Engineer: What is the target, and where does the binder sit?

Analyst: It is Cro, a DNA-binding transcriptional regulator from Aeromonas, or possibly one domain of it. The binder, an antibody Fv, is modelled against a mostly helical surface rich in basic side chains. All structures and binding effects here come from computation, not measurement.

Engineer: The target sequence is MRIEDPINYFGSATKAAAAIGYAKVCFGYWRNKNNGIVSERAAMRFVEVTNGALELGIEDYSVQPKQEERKQAA

The starting Fv, numbered sequentially along each chain, is VH: EVKLEESGGGLVQPGGSMKLSCVASGITFSNSLMSWVRQSPEKGLEWVAEIDNEAEDFATHYAASVKGRFTISRDDSKSSVYLQMNNLRPEDTGIYYCTTKEKNNDDKVYWGQGTSLTVSS VL: DIVLTQSPASLAVSLGQRATISCRASESVQTGDMNALNWFQQRPGQPPKLLIYAASDLASGVPARFSGSGSGTDFSLNIHPMEEDDTAMYFCQQEYTDTITFGGGTKLEIK

Modelled complex:
Amino acid sequence: MRIEDPINYFGSATKAAAAIGYAKVCFGYWRNKNNGIVSERAAMRFVEVTNGALELGIEDYSVQPKQEERKQAA
Amino acid sequence: EVKLEESGGGLVQPGGSMKLSCVASGITFSNSLMSWVRQSPEKGLEWVAEIDNEAEDFATHYAASVKGRFTISRDDSKSSVYLQMNNLRPEDTGIYYCTTKEKNNDDKVYWGQGTSLTVSS
Amino acid sequence: DIVLTQSPASLAVSLGQRATISCRASESVQTGDMNALNWFQQRPGQPPKLLIYAASDLASGVPARFSGSGSGTDFSLNIHPMEEDDTAMYFCQQEYTDTITFGGGTKLEIK
């Protein structure tokens, strides 16, 4: 889940953060330190509160269990 | 280069009013959160107010000490933010800084040089 | 409002030595895995400048001798080695809530 997806769905970073009980500054943090990807926990919260309208984007998270699959998609 | 230039400070009597202005350049103003922070020897740094951009519906927030007396506003066509201060008290005395942060960029925070406000009889 | 308590209020450190400044929040400033706690430096006669954001991340152009650590309610700013240009006031700030607050500041001087 890219940070743009919940921002566009809810209309703003503040509204998106409020929908899951997070501080809006998380979006800046994810941009700077997580390659613009919402944290897995936050992404699952977004899926839940939107009843699946926002999608997890399994490729963003499922590559981590094996070292050979940890390389980011280029 | 980012530049924030505050103006409108001065000497005012208790109960009086003052309007501060800040003109920004070198930033994308329409994509910026604008704030006022004041500083005094007694209280140190104190955040006063903020106003977000159009995408955030120009949402405002105020410190409890100024709520109901101060109003923050912005004019994106002039790259300017304002602070209307009413019913001024001696405790409002300090240097008032205009500050900015570009949206979704937490490592880029800019401050002006400040404008001095003195509330005294 | 979240109260930020800094200690010490004043600190003198010899050139080349380590300076440590503490900031304690009255409530947790942690949201998910991120701590909404920043550090600012204010040199004499200048406005504040961002040093550290998200508790531990260096702002652009800040030397690696500055570091931040901590989580939840307890945070530290570390300066090593201490240099002459580090004589300044240092402030922590939280942005966990929409009502932003600062610590009381710490004056750092060369011993």
């Amino acid at each position: 889940m890219r940070i743009e997806d919940p921002i566009n769905y809810f209309g703003s970073a503040t509204k998106a953060a409020a929908a899951i009980g997070y501080a809006k500054v998380c979006f800046g943090y994810w941009r700077n330190k997580n390659n613009g990807i919402v944290s897995e926990r936050a992404a699952m919260r977004f899926v839940e509160v939107t009843n699946g309208a926002l999608e997890l984007g399994i490729e963003d998270y499922s590559v981590q269990p094996k070292q050979e699959e940890r390389k980011q998609a280029a | 280069e980012v530049k924030l230039e505050e103006s409108g400070g001065g000497l005012v009597q208790p109960g009086g009013s003052m309007k501060l202005s800040c003109v920004a350049s070198g930033i994308t103003f329409s994509n910026s959160l604008m704030s006022w922070v004041r500083q005094s020897p007694e209280k140190g740094l104190e955040w006063v107010a903020e106003i977000d951009n159009e995408a955030e519906d120009f949402a405002t927030h105020y410190a409890a000490s100024v709520k109901g007396r101060f109003t923050i506003s912005r004019d994106d066509s002039k790259s300017s933010v304002y602070l209307q201060m009413n019913n001024l008290r001696p405790e409002d005395t300090g240097i008032y800084y205009c500050t900015t942060k570009e949206k979704n960029n937490d490592d880029k925070v800019y401050w002006g040089q400040g404008t001095s406000l003195t509330v005294s009889s | 409002d979240i109260v930020l308590t800094q200690s010490p209020a004043s600190l003198a450190v010899s050139l080349g030595q380590r300076a440590t400044i503490s900031c304690r929040a009255s409530e947790s400033v942690q949201t998910g895995d991120m701590n909404a706690l920043n550090w600012f430096q204010q040199r004499p006669g200048q406005p504040p400048k961002l040093l550290i954001y998200a508790a531990s991340d260096l702002a652009s152009g800040v030397p690696a001798r500055f570091s931040g650590s901590g989580s939840g309610t307890d945070f530290s700013l570390n300066i090593h080695p201490m240099e002459e240009d580090d004589t300044a006031m240092y402030f922590c700030q939280q942005e966990y809530t929409d009502t932003i607050t600062f610590g009381g500041g710490t004056k750092l001087e060369i011993k």

Each mutant is built on the baseline, the best design so far. The first combines VH Asp52Phe and VL Asp57Asn. What do those aspartates touch?

Analyst: They form salt bridges with target Lys24 and Lys33, respectively. Replacing both brings a large predicted loss, and no reliable pose emerges. Removing acids that face lysines is a plausible cause, though their shares cannot be separated.

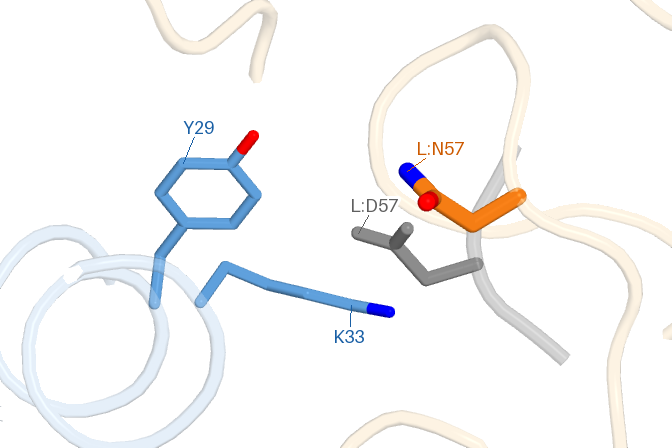
VL Asp57Asn is shown with target Tyr29 and Lys33, with the old side chain gray, the new one orange and target residues blue. These views use one predicted model apiece and draw its polar contacts as dashes; the discussion ignores those that don't recur across predictions.

Engineer: What about VH Lys103Tyr?

Analyst: Lys103, in CDR-H3, lies close to target Lys24. The predicted effect is positive, and this mutant becomes the baseline. The tyrosine rests against target Arg31, while VH Asn104 and Asp106 lose their packing with Arg31 and Gly28. Relief of like-charge repulsion probably helps, and aromatic rings pair well with arginine.

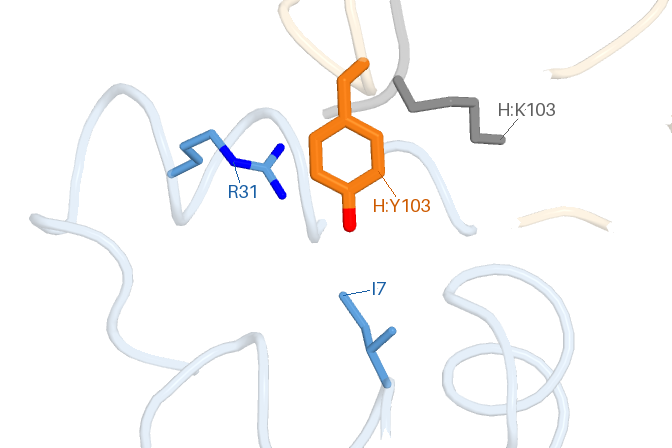
VH Lys103Tyr is shown with target Ile7 and Arg31.

Engineer: And VL Asp98Arg?

Analyst: Asp98, in CDR-L3, grazes target Lys24. The mutant ranks far lower. Arginine only brushes target Thr14, and VH Glu50 loses its salt bridge to Lys24. Turning a negative charge positive beside that lysine is likely unfavorable.

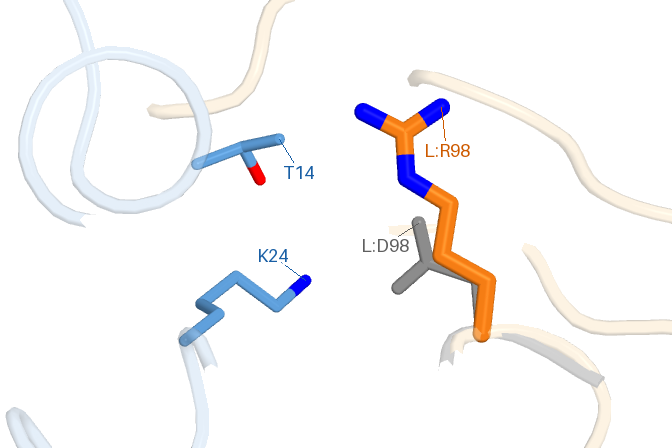
VL Asp98Arg is shown with target Thr14 and Lys24.

Engineer: How do VH Glu50Phe and Asp52Tyr fare together?

Analyst: Both CDR-H2 acids pair with target Lys24. The modelled interface deteriorates sharply. Phe50 finds no stable contact, and Tyr52 lies against the lysine without balancing its charge. Aromatic packing appears to be a poor substitute for acid here.

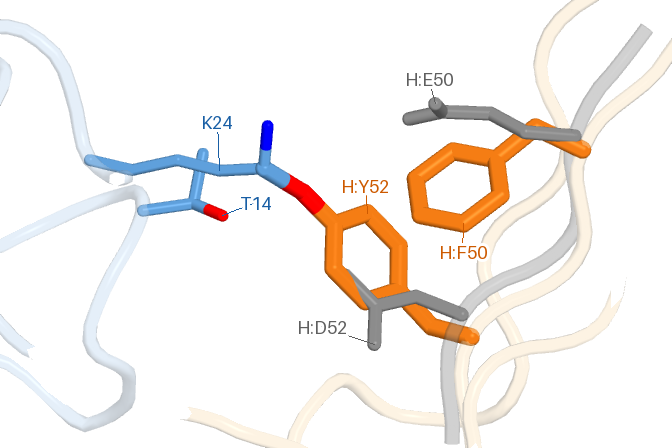
VH Glu50Phe and Asp52Tyr are shown with target Thr14 and Lys24.

Engineer: What happens with VL Gly32Glu?

Analyst: Gly32, in CDR-L1, lightly touches target Tyr22. The replacement is predicted to impair binding greatly. Glutamate hydrogen-bonds to Tyr22 and forms a salt bridge with target Arg41, but VL Asp33 loses its own bridge to Arg41, and VL Thr31 lets go of target Ala23. The loop may need glycine's small size or flexibility.

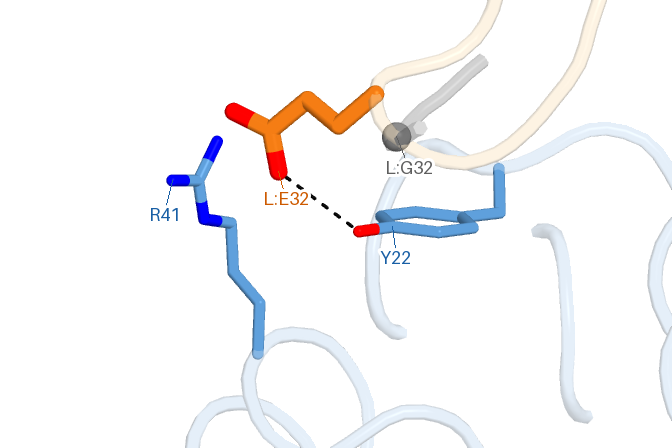
VL Gly32Glu is shown with target Tyr22 and Arg41.

Engineer: And VH Asp106Asn?

Analyst: Asp106 has only marginal contact with target Val25. The ranking is essentially unchanged, so the baseline stays. Asparagine skims target Asn32, and the salt bridge between VL Asp57 and target Lys33 drops out with little apparent cost.

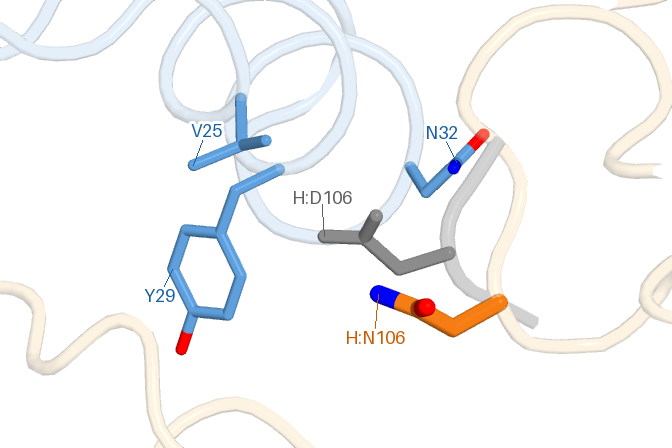
VH Asp106Asn is shown with target Val25, Tyr29 and Asn32.

Engineer: What if VH Asp106Asn comes with VL Tyr96Lys?

Analyst: Tyr96 just reaches target Ala23, as Asp106 does Val25. The pair gives a predicted gain and is carried forward. Asn106 now hydrogen-bonds to the target's Val25 backbone, meets Gly28, and bonds to Asn32 through its own backbone. VH Glu102 gains a salt bridge with target Arg31, and VH Tyr103 bonds to the target's Ala13 backbone, though VL Asp33 loses Arg41.

CDR-H3 seems better seated, but Lys96 still only grazes Ala23, so its role is unexplained. It may act alone or need Asn106.

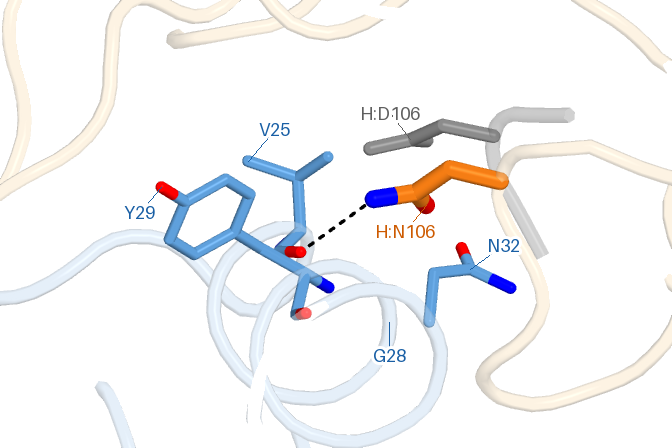
VH Asp106Asn is shown with target Val25, Gly28, Tyr29 and Asn32.

Engineer: What does VH Phe58Tyr do?

Analyst: Phe58 has no lasting contact with the target. The predicted effect is neutral, and phenylalanine stays. Tyrosine makes no stable contact either, so its hydroxyl presumably has nothing to add.

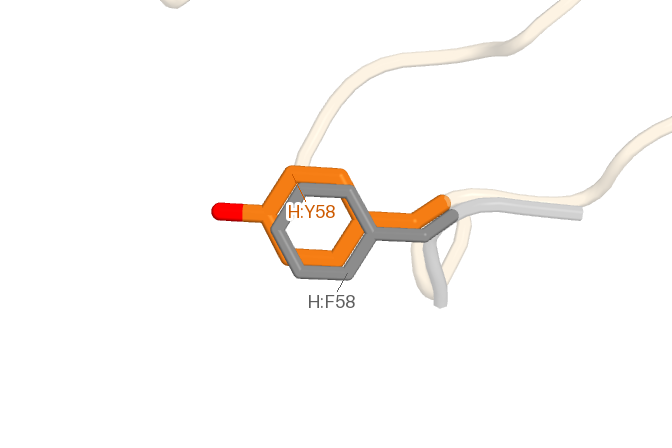
VH Phe58Tyr is shown, with no target residue near enough to draw.

Engineer: And VH Asn105Pro with Asn106Thr?

Analyst: Both asparagines hydrogen-bond to target Asn32, and Asn106 also holds Val25 and Gly28. This mutant ranks lower. Proline brushes target Arg31 and threonine leans on Asn32, without those hydrogen bonds. The links from VH Glu102 to Arg31 and VH Tyr103 to Ala13 also go. A rigid proline beside a branched threonine may reshape the loop.

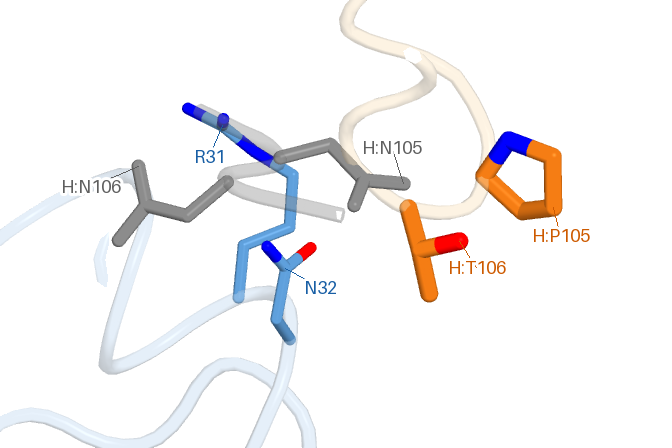
VH Asn105Pro and Asn106Thr are shown with target Arg31 and Asn32, with the old binder laid onto the new pose.

Engineer: How about VH Asp107Val with VL Asp33Tyr and Asp57Tyr?

Analyst: Asp107 grazes target Asn32, Asp33 grazes Tyr29 and Ser39, and Asp57 pairs with Lys33. The predicted effect is strongly negative. Val107 contacts Asn32, Tyr33 hydrogen-bonds to Arg41, and Tyr57 lies against Lys33 with no salt bridge. VH Asn106 also trades its bonds to Val25 and Asn32 for one to Tyr29. Losing so much negative charge near a basic surface could outweigh the added packing.

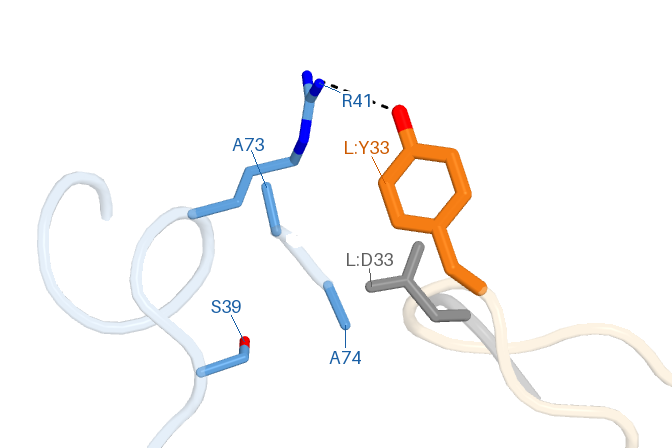
VL Asp33Tyr is shown with target Ser39, Arg41, Ala73 and Ala74.

Engineer: And VL Ser56Asp?

Analyst: Ser56, in CDR-L2, makes no consistent target contact. The mutant ranks about level and is not kept. Aspartate also finds no partner, suggesting that extra negative charge does little without one.

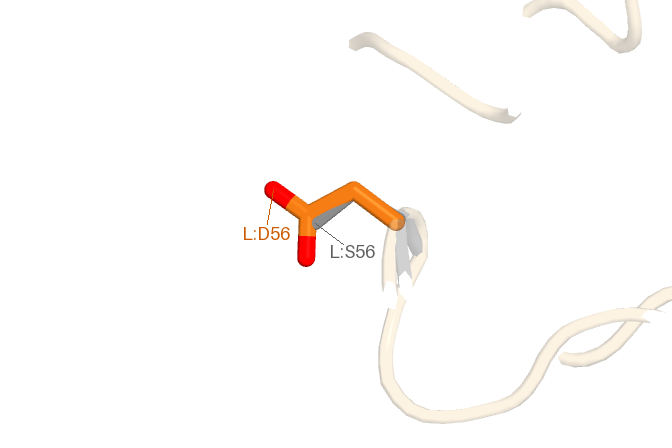
VL Ser56Asp is shown, with no target residue near enough to draw.

Engineer: What about VH Asp107His with VL Tyr53His and Asp57Trp?

Analyst: Framework residue Tyr53 rests on target Asn32, which Asp107 grazes, and Asp57 pairs with Lys33. A large predicted loss follows. His107 meets Asn32, His53 loses steady contact, and Trp57 spreads over target Tyr29, Asn32 and Lys33. The salt bridges to Lys33 and Arg31 both vanish. Bulk again seems not to compensate, though no single replacement can be blamed.

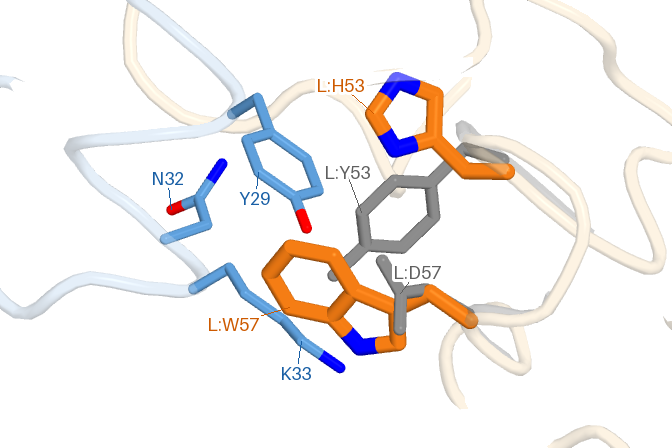
VL Asp57Trp and Tyr53His are shown with target Tyr29, Asn32 and Lys33.

Engineer: And VH Glu50Asp and Ala55Asn with VL Asp33Glu?

Analyst: Glu50 pairs with target Lys24 in the starting design and here. Ala55 skims Gly11 and Ser12, and Asp33 skims Tyr29 and Ser39. The modelled interface improves, making this the baseline. Glu33 hydrogen-bonds to target Trp30 and Ser39, Asn55 remains peripheral, and Asp50 gives up the salt bridge. Glutamate's longer reach is a plausible explanation, but it is not tested alone. The bridge from position 50 appears dispensable while VH Asp52 holds Lys24.

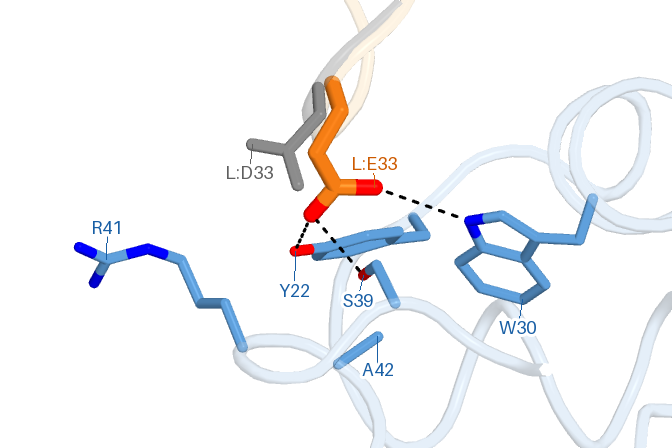
VL Asp33Glu is shown with target Tyr22, Trp30, Ser39, Arg41 and Ala42.

Engineer: How do VL Ala36Leu, Tyr53Phe and Ala54Gly fare?

Analyst: Ala36 lightly touches target Val25, Tyr53 contacts Asn32, and Ala54 sits against Tyr29. Together they are predicted to impair binding severely. Leu36 presses on Val25 and Cys26, and Phe53 on Tyr29 and Asn32, while Gly54 scarcely reaches Tyr29. VL Thr31 loses target Ala23, and VL Met34 loses Val25. Leucine may crowd CDR-L1, though the missing hydroxyl and methyl could also matter.

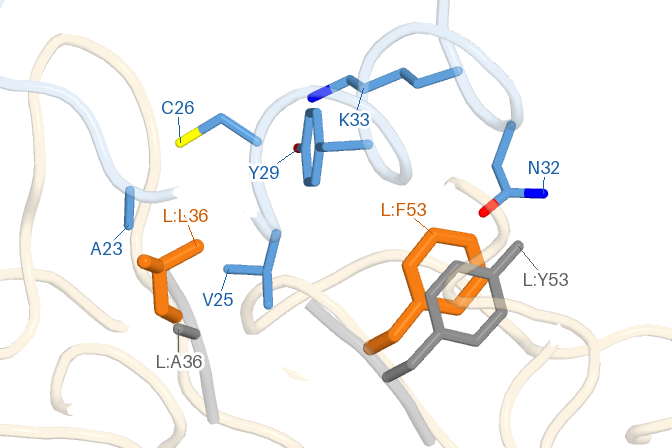
VL Tyr53Phe and Ala36Leu are shown with target Val25, Cys26, Tyr29 and Asn32.

Engineer: And VH Asp107Pro with VL Asp57Glu?

Analyst: Asp107 still grazes target Asn32, and Asp57 still pairs with Lys33. The mutant ranks much lower. Glu57 keeps the salt bridge and adds a hydrogen bond to target Tyr29, and Pro107 contacts Asn32. However, VH Glu102 loses Arg31 and VH Tyr103 loses Ala13. Proline may distort CDR-H3, but the replacements cannot be judged separately.

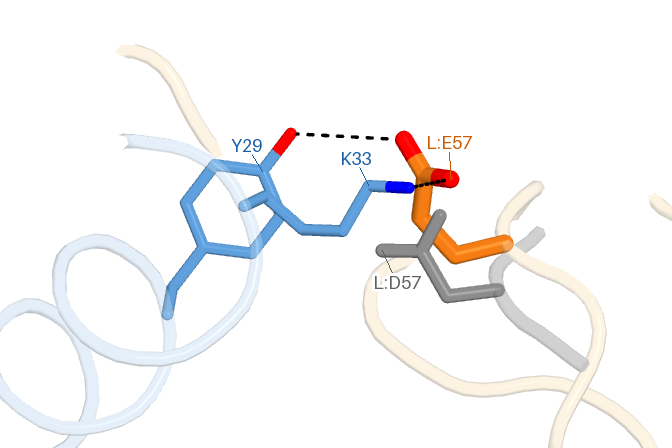
VL Asp57Glu is shown with target Tyr29 and Lys33.

Engineer: Which design comes out best?

Analyst: The one carrying VH Glu50Asp, Ala55Asn, Lys103Tyr and Asp106Asn with VL Asp33Glu and Tyr96Lys. It ranks far higher than the start, with a confidently predicted interface.

Its sequence is VH: EVKLEESGGGLVQPGGSMKLSCVASGITFSNSLMSWVRQSPEKGLEWVADIDNENEDFATHYAASVKGRFTISRDDSKSSVYLQMNNLRPEDTGIYYCTTKEYNNNDKVYWGQGTSLTVSS VL: DIVLTQSPASLAVSLGQRATISCRASESVQTGEMNALNWFQQRPGQPPKLLIYAASDLASGVPARFSGSGSGTDFSLNIHPMEEDDTAMYFCQQEKTDTITFGGGTKLEIK

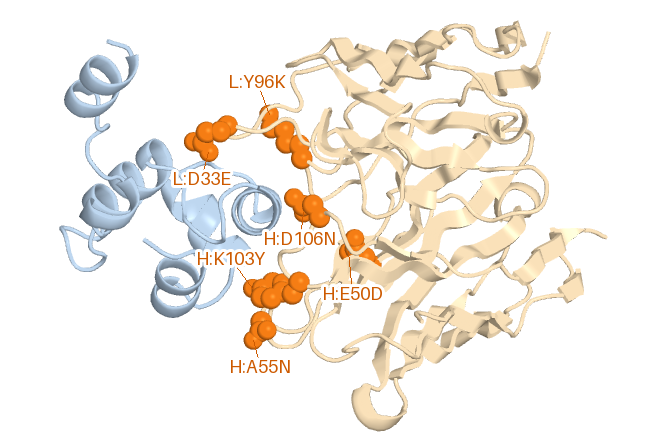
The whole final complex is shown, with the target pale blue, the binder pale orange and side chains that differ from the start as orange spheres.

Engineer: So what does this target want from a binder?

Analyst: The predictions favor acids placed directly against its basic residues: VH Asp52 at Lys24, VH Asp57 at Lys15, VH Glu102 at Arg31 and VL Asp57 at Lys33. They also favor a hydrogen-bonding CDR-H3, with Tyr103 toward target Ala13 and Arg31, and Asn105 and Asn106 toward Asn32. VH Glu56 bonds to target Ala13 and Thr14, and VL Glu33 to Trp30 and Ser39. VL Thr31, Met34 and Ala54 supply compact packing across target Ala23, Val25, Cys26 and Tyr29.

They disfavor positive charge at VH 103 or VL 98, near Lys24, and glutamate in place of VL Gly32. Combinations that swap paired acids for aromatics or put proline in CDR-H3 also rank lower, as does every mutant changing VH Asp107 and VL Asp57 together. A new contact seems worth little if it displaces those around it.